# Nanobody design against a Terriglobus roseus plasmid stabilization system protein

Target, the plasmid stabilization system protein from Terriglobus roseus: MAFPIELTRRAERDLAHIAKFVEVQLHQAASDWFVGLTDTILSLRHLPKRGSLVAGKSGRRQLFYGSKPHVYKVIYVVNDTAGKVTILQVRHGARRPIR

Starting nanobody (VHH), numbered sequentially along the chain: QVQLQESGGGLVQAGGSLRLSCAASGGTALIYRMAWFRQAPGKAREFAAGIEVNHGNTDYEDSVKGRFTISRDNAKNTMYLQMNSLKPEDTAVYYCAAETLSVTDDKTSPSSYKYWGKGTQVTVSS

All structures and binding outcomes here were computed, not measured.

## 1. Thr28→Val

With Thr28→Val in the binder's CDR1, predicted binding stayed about level. The substitution exchanged a hydroxyl for a methyl group, but neither side chain kept a steady contact with the target, which probably explains the indifference. The starting design remained the incumbent.

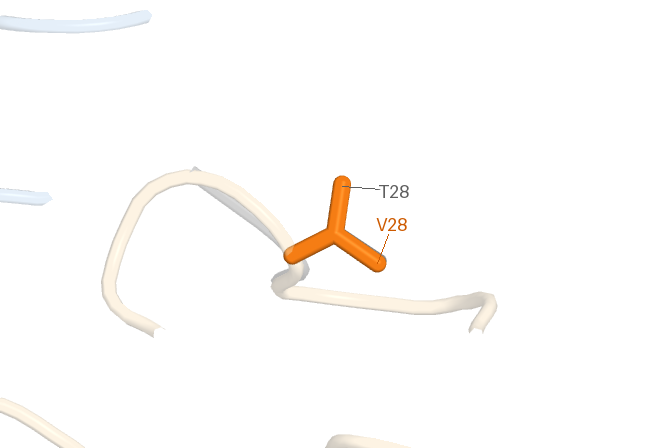
Thr28→Val, with the old side chain gray and the new one orange; target residues, blue in these close-ups, lie too far away to be drawn. In every panel, a dashed line is a polar contact in that particular model; the text goes by what most predictions agree on, which may be fewer bonds.

## 2. Tyr32→Phe and Ser102→Phe

When the binder took Tyr32→Phe in CDR1 and Ser102→Phe in CDR3, its complex was predicted to form less readily. Tyr32 had rested against the target's Leu42, and Ser102 had hydrogen-bonded to the backbone of the target's Leu7. The new design could not be placed reliably on the target. Phenylalanine has no hydroxyl to continue the serine's bond, a plausible cause, though the substitutions were not separated. Neither was kept.

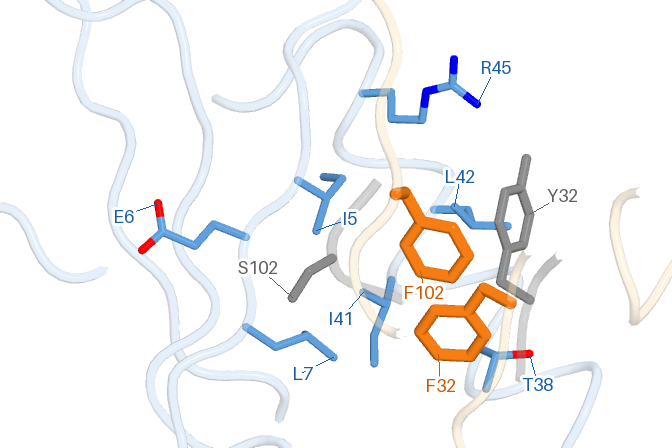
Tyr32→Phe and Ser102→Phe, shown with target residues including Leu7, Thr38 and Leu42.

## 3. Glu99→Gln

Against the incumbent, Glu99→Gln in CDR3 was predicted to win on binding by a wide margin. Neither residue touched the target consistently, so the contacts did not explain the gain. Removing a negative charge while keeping the side chain's size may have altered how the loop sat. This design became the incumbent.

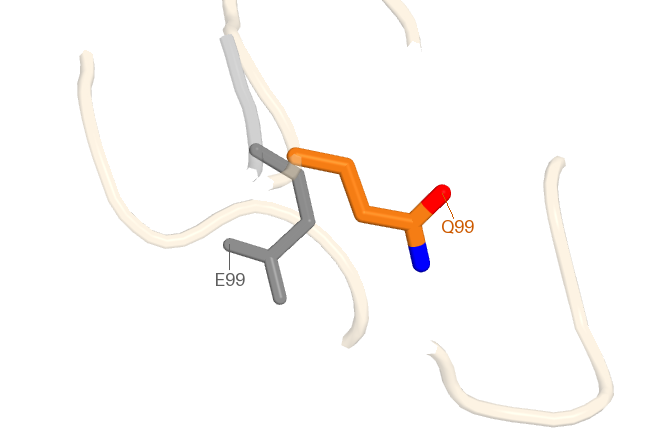
Glu99→Gln, with no target residue near enough to be drawn.

## 4. Asp105→Asn and Lys107→Tyr

With Asp105→Asn and Lys107→Tyr in CDR3, predicted binding rose. Asp105, which formed a salt bridge with the target's Arg45 in the starting design, only grazed the target's Ala2 in the incumbent. Asn105 lay against Ala2 and hydrogen-bonded to its backbone. An amide can donate a hydrogen bond where a carboxylate cannot, which may have helped. Position 107 had no lasting target contact before or after, but its share of the gain was unknown. Both substitutions were carried forward.

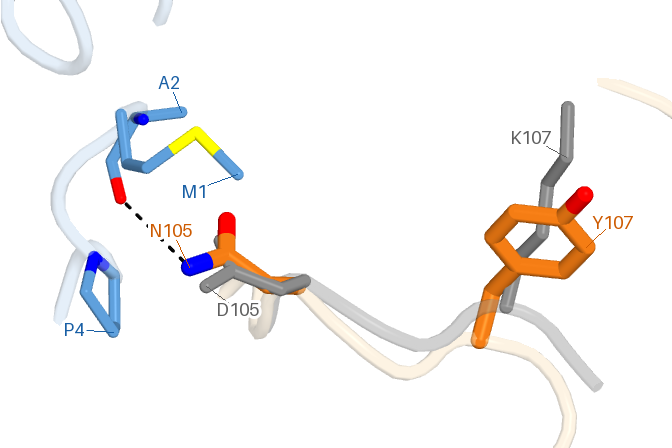
Asp105→Asn and Lys107→Tyr, shown with the target's Met1, Ala2 and Pro4.

## 5. Val103→Tyr, Thr104→Val and Asp106→Asn

After Val103→Tyr, Thr104→Val and Asp106→Asn in CDR3, the complex was expected to form more readily. Val103 had leaned on the target's Leu42 and shared a backbone-to-backbone hydrogen bond with Ile5, in a target strand. Tyr103 kept that bond but laid its ring against the target's Pro4 and Glu6. Thr104 had only brushed Pro4, whereas Val104 packed against Leu42 and Arg45 on a target helix.

The loop thus appeared to cover both strand and helix with nonpolar surface. The binder's Asn105 also left Ala2 and hydrogen-bonded to Arg45, while position 106 still made no steady contact. All three substitutions entered the incumbent together.

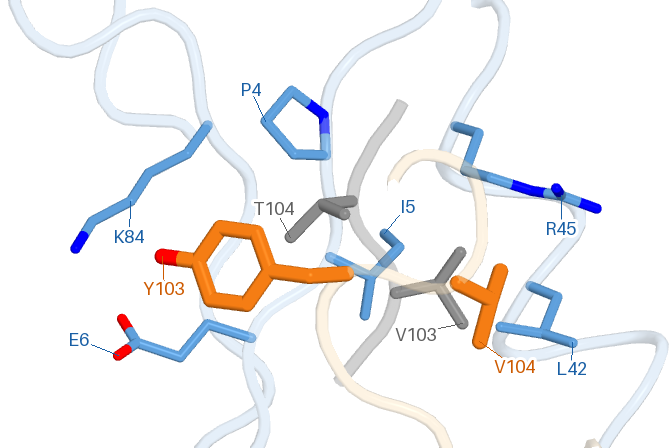
Val103→Tyr and Thr104→Val, shown with target residues including Pro4, Ile5, Glu6, Leu42 and Arg45.

## 6. Leu30→Tyr, Tyr32→Thr and Leu101→Trp

Set against the incumbent, Leu30→Tyr and Tyr32→Thr in CDR1 with Leu101→Trp in CDR3 lost heavily on predicted binding. Leu30 had sat against the target's Glu12, Leu15 and Ala16, Tyr32 against Leu42, and Leu101 among Leu7, Thr38 and Leu42. No dependable pose emerged for the variant. Enlarging both leucines while shrinking the tyrosine may have spoiled the nonpolar fit, but no single substitution could be blamed. All were dropped.

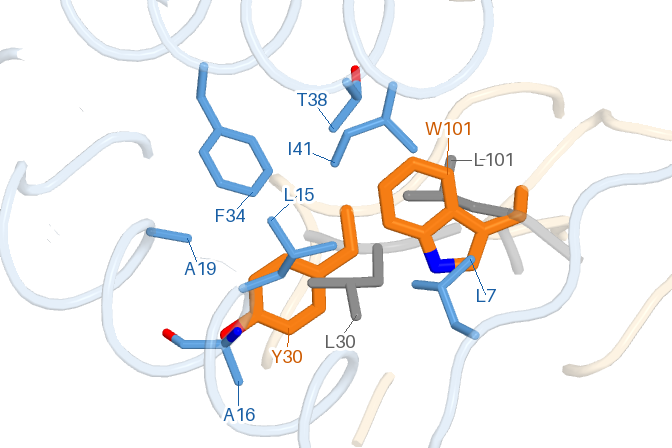
Leu30→Tyr and Leu101→Trp, shown with target residues including Leu7, Leu15, Ala16 and Thr38.

## 7. Ala29→Gly and Ser102→Glu

With Ala29→Gly in CDR1 and Ser102→Glu in CDR3, predicted binding fell sharply. Ala29 had lightly touched the target's Ala19 and Phe34, and Gly29 grazed only Phe34. Glu102 gave up the serine's hydrogen bond to the Leu7 backbone and brought a negative charge close to the target's Glu12. The lost bond and the repulsion were likely contributors, although glycine may also have loosened CDR1. The incumbent stood.

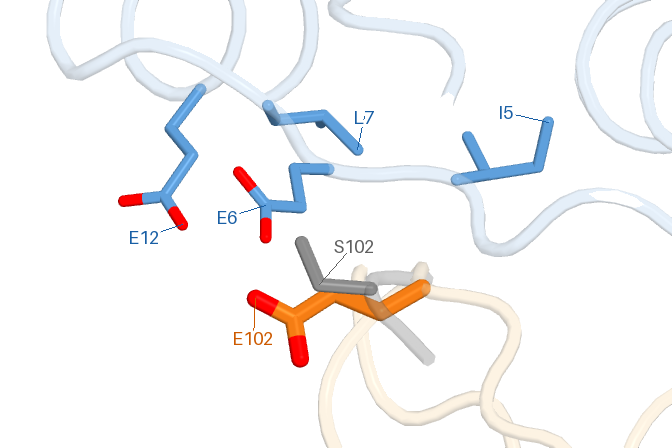
Ser102→Glu, shown with the target's Ile5, Glu6, Leu7 and Glu12.

## 8. Leu30→Trp

When the binder underwent Leu30→Trp in CDR1, its complex was predicted to form less readily. Leucine had fitted against Glu12, Leu15 and Ala16 along a target helix, and tryptophan held only Ala16. The binder's Leu101 picked up a contact with the target's Ile41, evidently too little to compensate. A broad, rigid ring seemed to follow this helix less well than a branched aliphatic side chain, and Leu30 stayed.

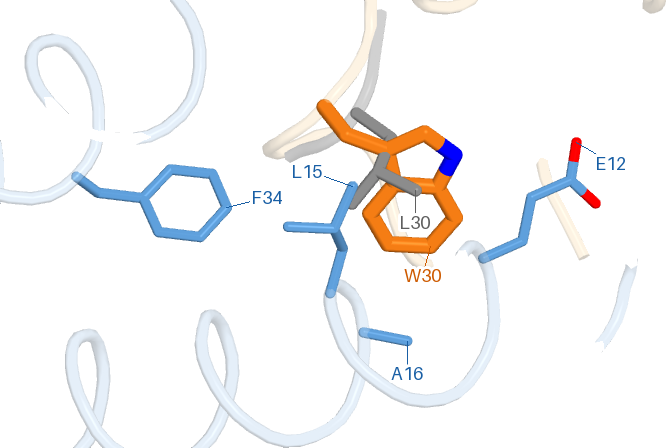
Leu30→Trp, shown with the target's Glu12, Leu15, Ala16 and Phe34.

## 9. Leu30→Tyr and Ser102→Tyr

Compared with the incumbent, Leu30→Tyr with Ser102→Tyr was predicted to lose badly on binding. The pair replaced both the CDR1 leucine on the target's helix and the CDR3 serine bonded to the backbone of its Leu7, and the binder's position became uncertain. Tyrosine has a hydroxyl, but carries it much farther from the main chain, so it probably could not stand in for serine. The pair was discarded.

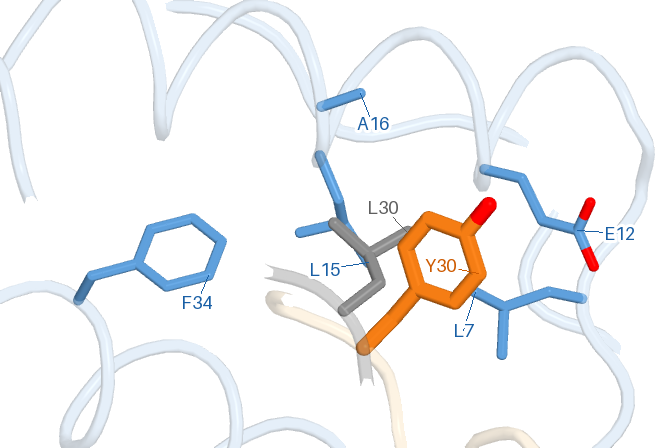
Leu30→Tyr, shown with the target's Leu7, Glu12, Leu15, Ala16 and Phe34.

## 10. Tyr103→Val

With Tyr103→Val restoring the original CDR3 residue, predicted binding dropped steeply. The backbone hydrogen bond to the target's Ile5 survived, but the packing on Pro4 and Glu6 disappeared. Val103 lay instead against the target's Leu42 and Arg45, and the binder's Val104 lost its hold on those same residues. The binder's Leu30 also slipped off Ala16.

This reversion isolated the value of Tyr103 in the incumbent. Its ring apparently covered the strand while leaving the helix to Val104, so it was retained.

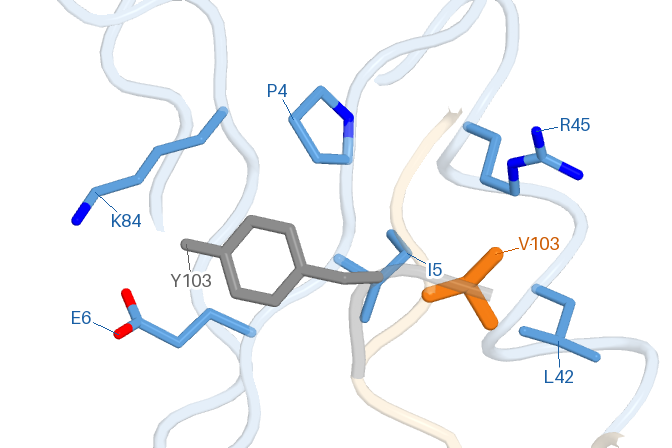
Tyr103→Val, shown with target residues including Pro4, Ile5, Glu6, Leu42 and Arg45.

## 11. Ala29→Tyr, Ser102→Trp and Asn105→Gln

Once the binder carried Ala29→Tyr in CDR1 with Ser102→Trp and Asn105→Gln in CDR3, its complex was expected to form far less readily. Ala29 had skimmed the target's Ala19 and Phe34, while Ser102 and Asn105 had hydrogen-bonded to the Leu7 backbone and Arg45, respectively. The variant had no trustworthy pose from which to read new contacts. Every side chain grew, so crowding or misplaced hydrogen-bonding groups were possible causes. None was carried forward.

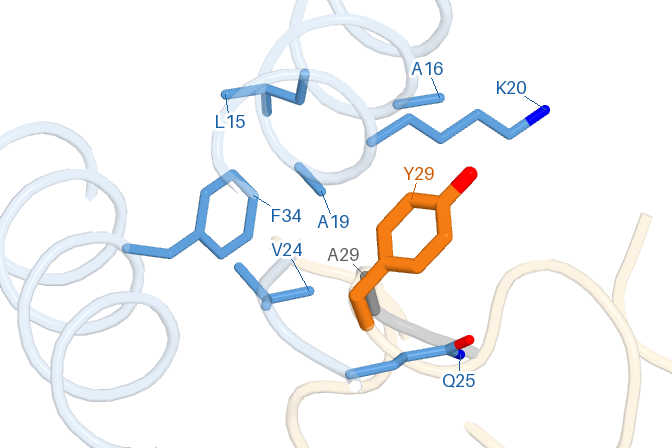
Ala29→Tyr, shown with target residues including Ala16, Ala19 and Phe34.

## 12. Leu101→Thr

Against the incumbent, Leu101→Thr in CDR3 was a heavy predicted loss on binding. Leu101 had nestled between the target's strand residue Leu7 and its helix residues Thr38 and Leu42. This substitution alone left the binder without a well-defined pose. Threonine is shorter and more polar, and probably could not fill that largely hydrophobic space. Leucine was kept.

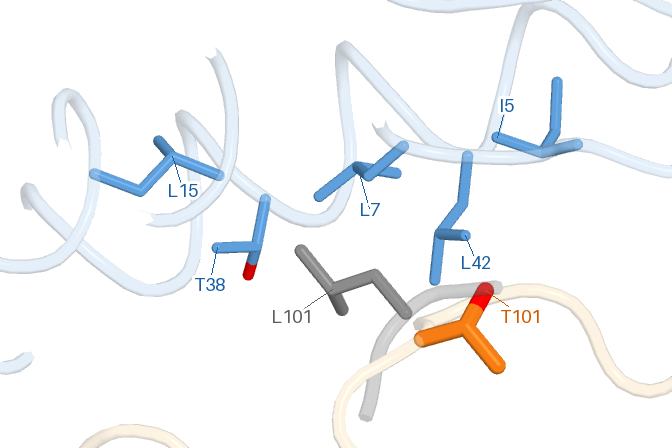
Leu101→Thr laid onto the earlier design's pose, with target residues including Leu7, Thr38 and Leu42.

## 13. Asn105→Ser

With Asn105→Ser in CDR3, predicted binding fell a long way. Asparagine had hydrogen-bonded to the target's Arg45, whereas the shorter serine only brushed Arg45 and Pro4.

Other contacts shifted too. The binder's Ser102 traded its earlier bond to Leu7 for a backbone-to-backbone one and gained a hydrogen bond to Glu12, and Val104 paired its backbone with Ile5. Meanwhile Leu101 lost its packing on Leu7, and Leu30 on Ala16. The new hydrogen bonds apparently did not repay the lost packing and the link to Arg45, and the incumbent was unchanged.

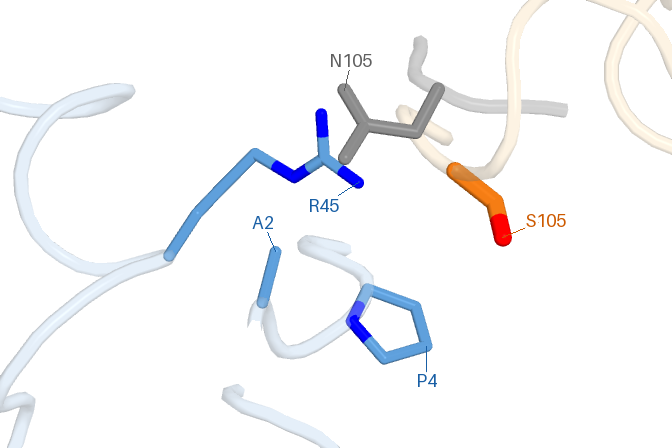
Asn105→Ser, shown with the target's Ala2, Pro4 and Arg45.

## 14. Leu101→Asp and Ser102→Ala

When CDR3 took Leu101→Asp and Ser102→Ala, the complex was predicted to form much less readily. Aspartate put a charge where leucine had met the target's Leu7, Thr38 and Leu42, and alanine lacked the hydroxyl for bonding to the Leu7 backbone. No reliable placement was found. Given the result with threonine, losing Leu101 might have been enough, so the cost of Ala102 remained unclear. Both were rejected.

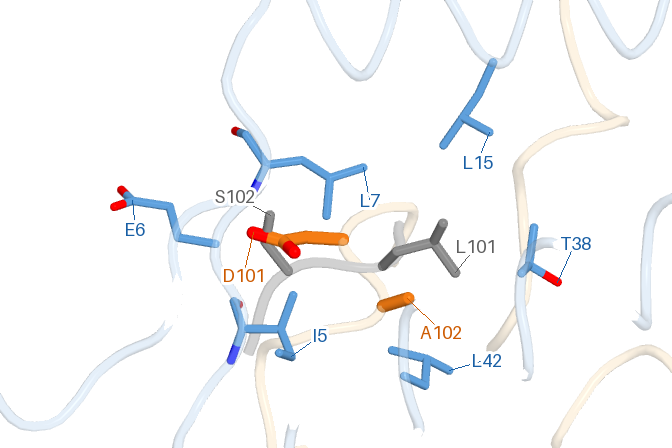
Leu101→Asp and Ser102→Ala laid onto the earlier design's pose, with target residues including Leu7, Thr38 and Leu42.

## 15. Leu30→Tyr

Against the incumbent, Leu30→Tyr alone was predicted to lose on binding. Tyr30 kept the target's Ala16 and reached Phe34, but gave up Glu12 and Leu15. Added packing of the binder's Ala29 on Phe34 and Leu101 on Ile41 did not rescue it. As with tryptophan, the ring seemed a poorer match for the helix, and leucine stayed. The loss was milder than in designs 6 and 9, suggesting that their other substitutions had added to the damage.

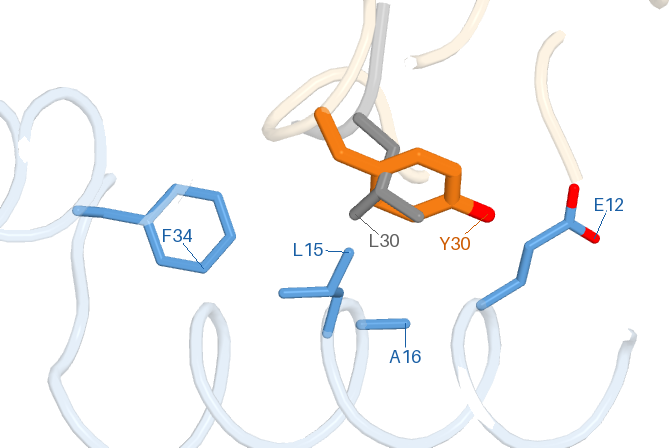
Leu30→Tyr, shown with the target's Glu12, Leu15, Ala16 and Phe34.

## 16. His55→Arg and Tyr103→Ile

With His55→Arg in CDR2 and Tyr103→Ile in CDR3, predicted binding declined sharply. His55 had hydrogen-bonded to the target's Asp39, and Tyr103 had covered Pro4 and Glu6 while pairing with the Ile5 backbone. Arginine could in principle form a salt bridge with Asp39, but the variant's pose was too uncertain to show one. Isoleucine, like valine, lacks the ring, which may account for the loss without implicating Arg55. Neither was kept.

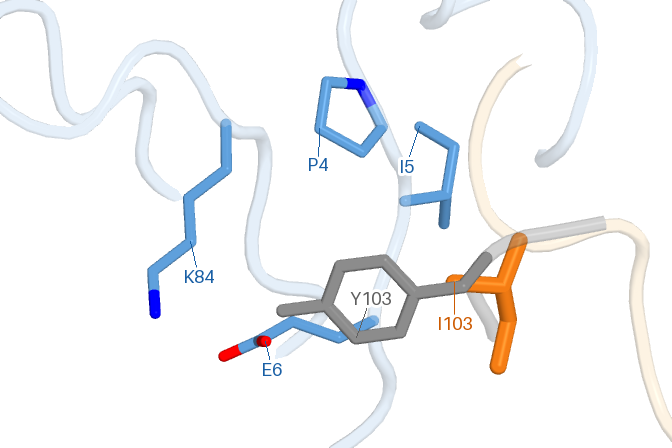
Tyr103→Ile, shown with the target's Pro4, Ile5, Glu6 and Lys84.

## The best design and what the target favored

Design 5 was the best overall, carrying Glu99→Gln, Val103→Tyr, Thr104→Val, Asp105→Asn, Asp106→Asn and Lys107→Tyr, all in CDR3. It was predicted to bind far better than the starting nanobody, with a confidently modelled interface.

Final sequence: QVQLQESGGGLVQAGGSLRLSCAASGGTALIYRMAWFRQAPGKAREFAAGIEVNHGNTDYEDSVKGRFTISRDNAKNTMYLQMNSLKPEDTAVYYCAAQTLSYVNNYTSPSSYKYWGKGTQVTVSS

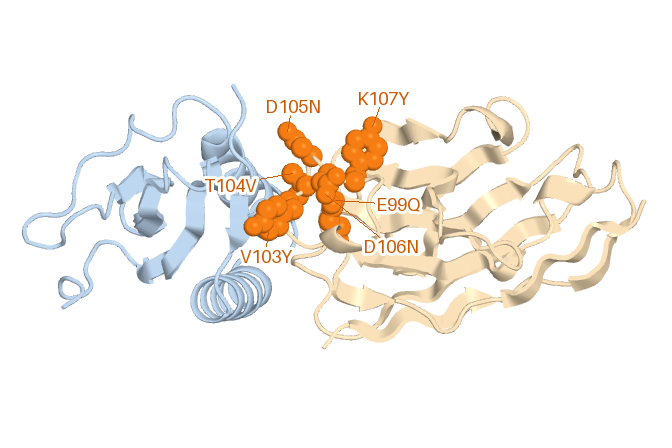
The whole final complex, with the target pale blue, the binder pale orange and the side chains that differ from the start as orange spheres.

The predictions favored a CDR3 that spanned the target's Ile5–Leu7 strand and the helix bearing Leu42. Single substitutions supported leucine at binder position 101 between them, tyrosine at 103 over Pro4 and Glu6, and asparagine at 105 to reach Arg45. Neutral glutamine was strongly preferred to glutamate at 99, despite making no steady contact. In CDR1, leucine at 30 suited the helix around Leu15.

Ser102 supplied a small hydroxyl side chain for the Leu7 backbone, and every design replacing it fared worse, though always alongside other substitutions. The remaining contacts, none tested alone, were nonpolar packing by the binder's Val104 and Tyr32 on Leu42, Asn54 against Val35, a hydrogen bond from His55 to Asp39, and a salt bridge from Lys114 to Glu12.

The predictions argued against aromatic rings at 30, short polar residues at 101, valine at 103 and serine at 105, and more tentatively against bulk at 102 or a negative charge there beside the target's Glu12.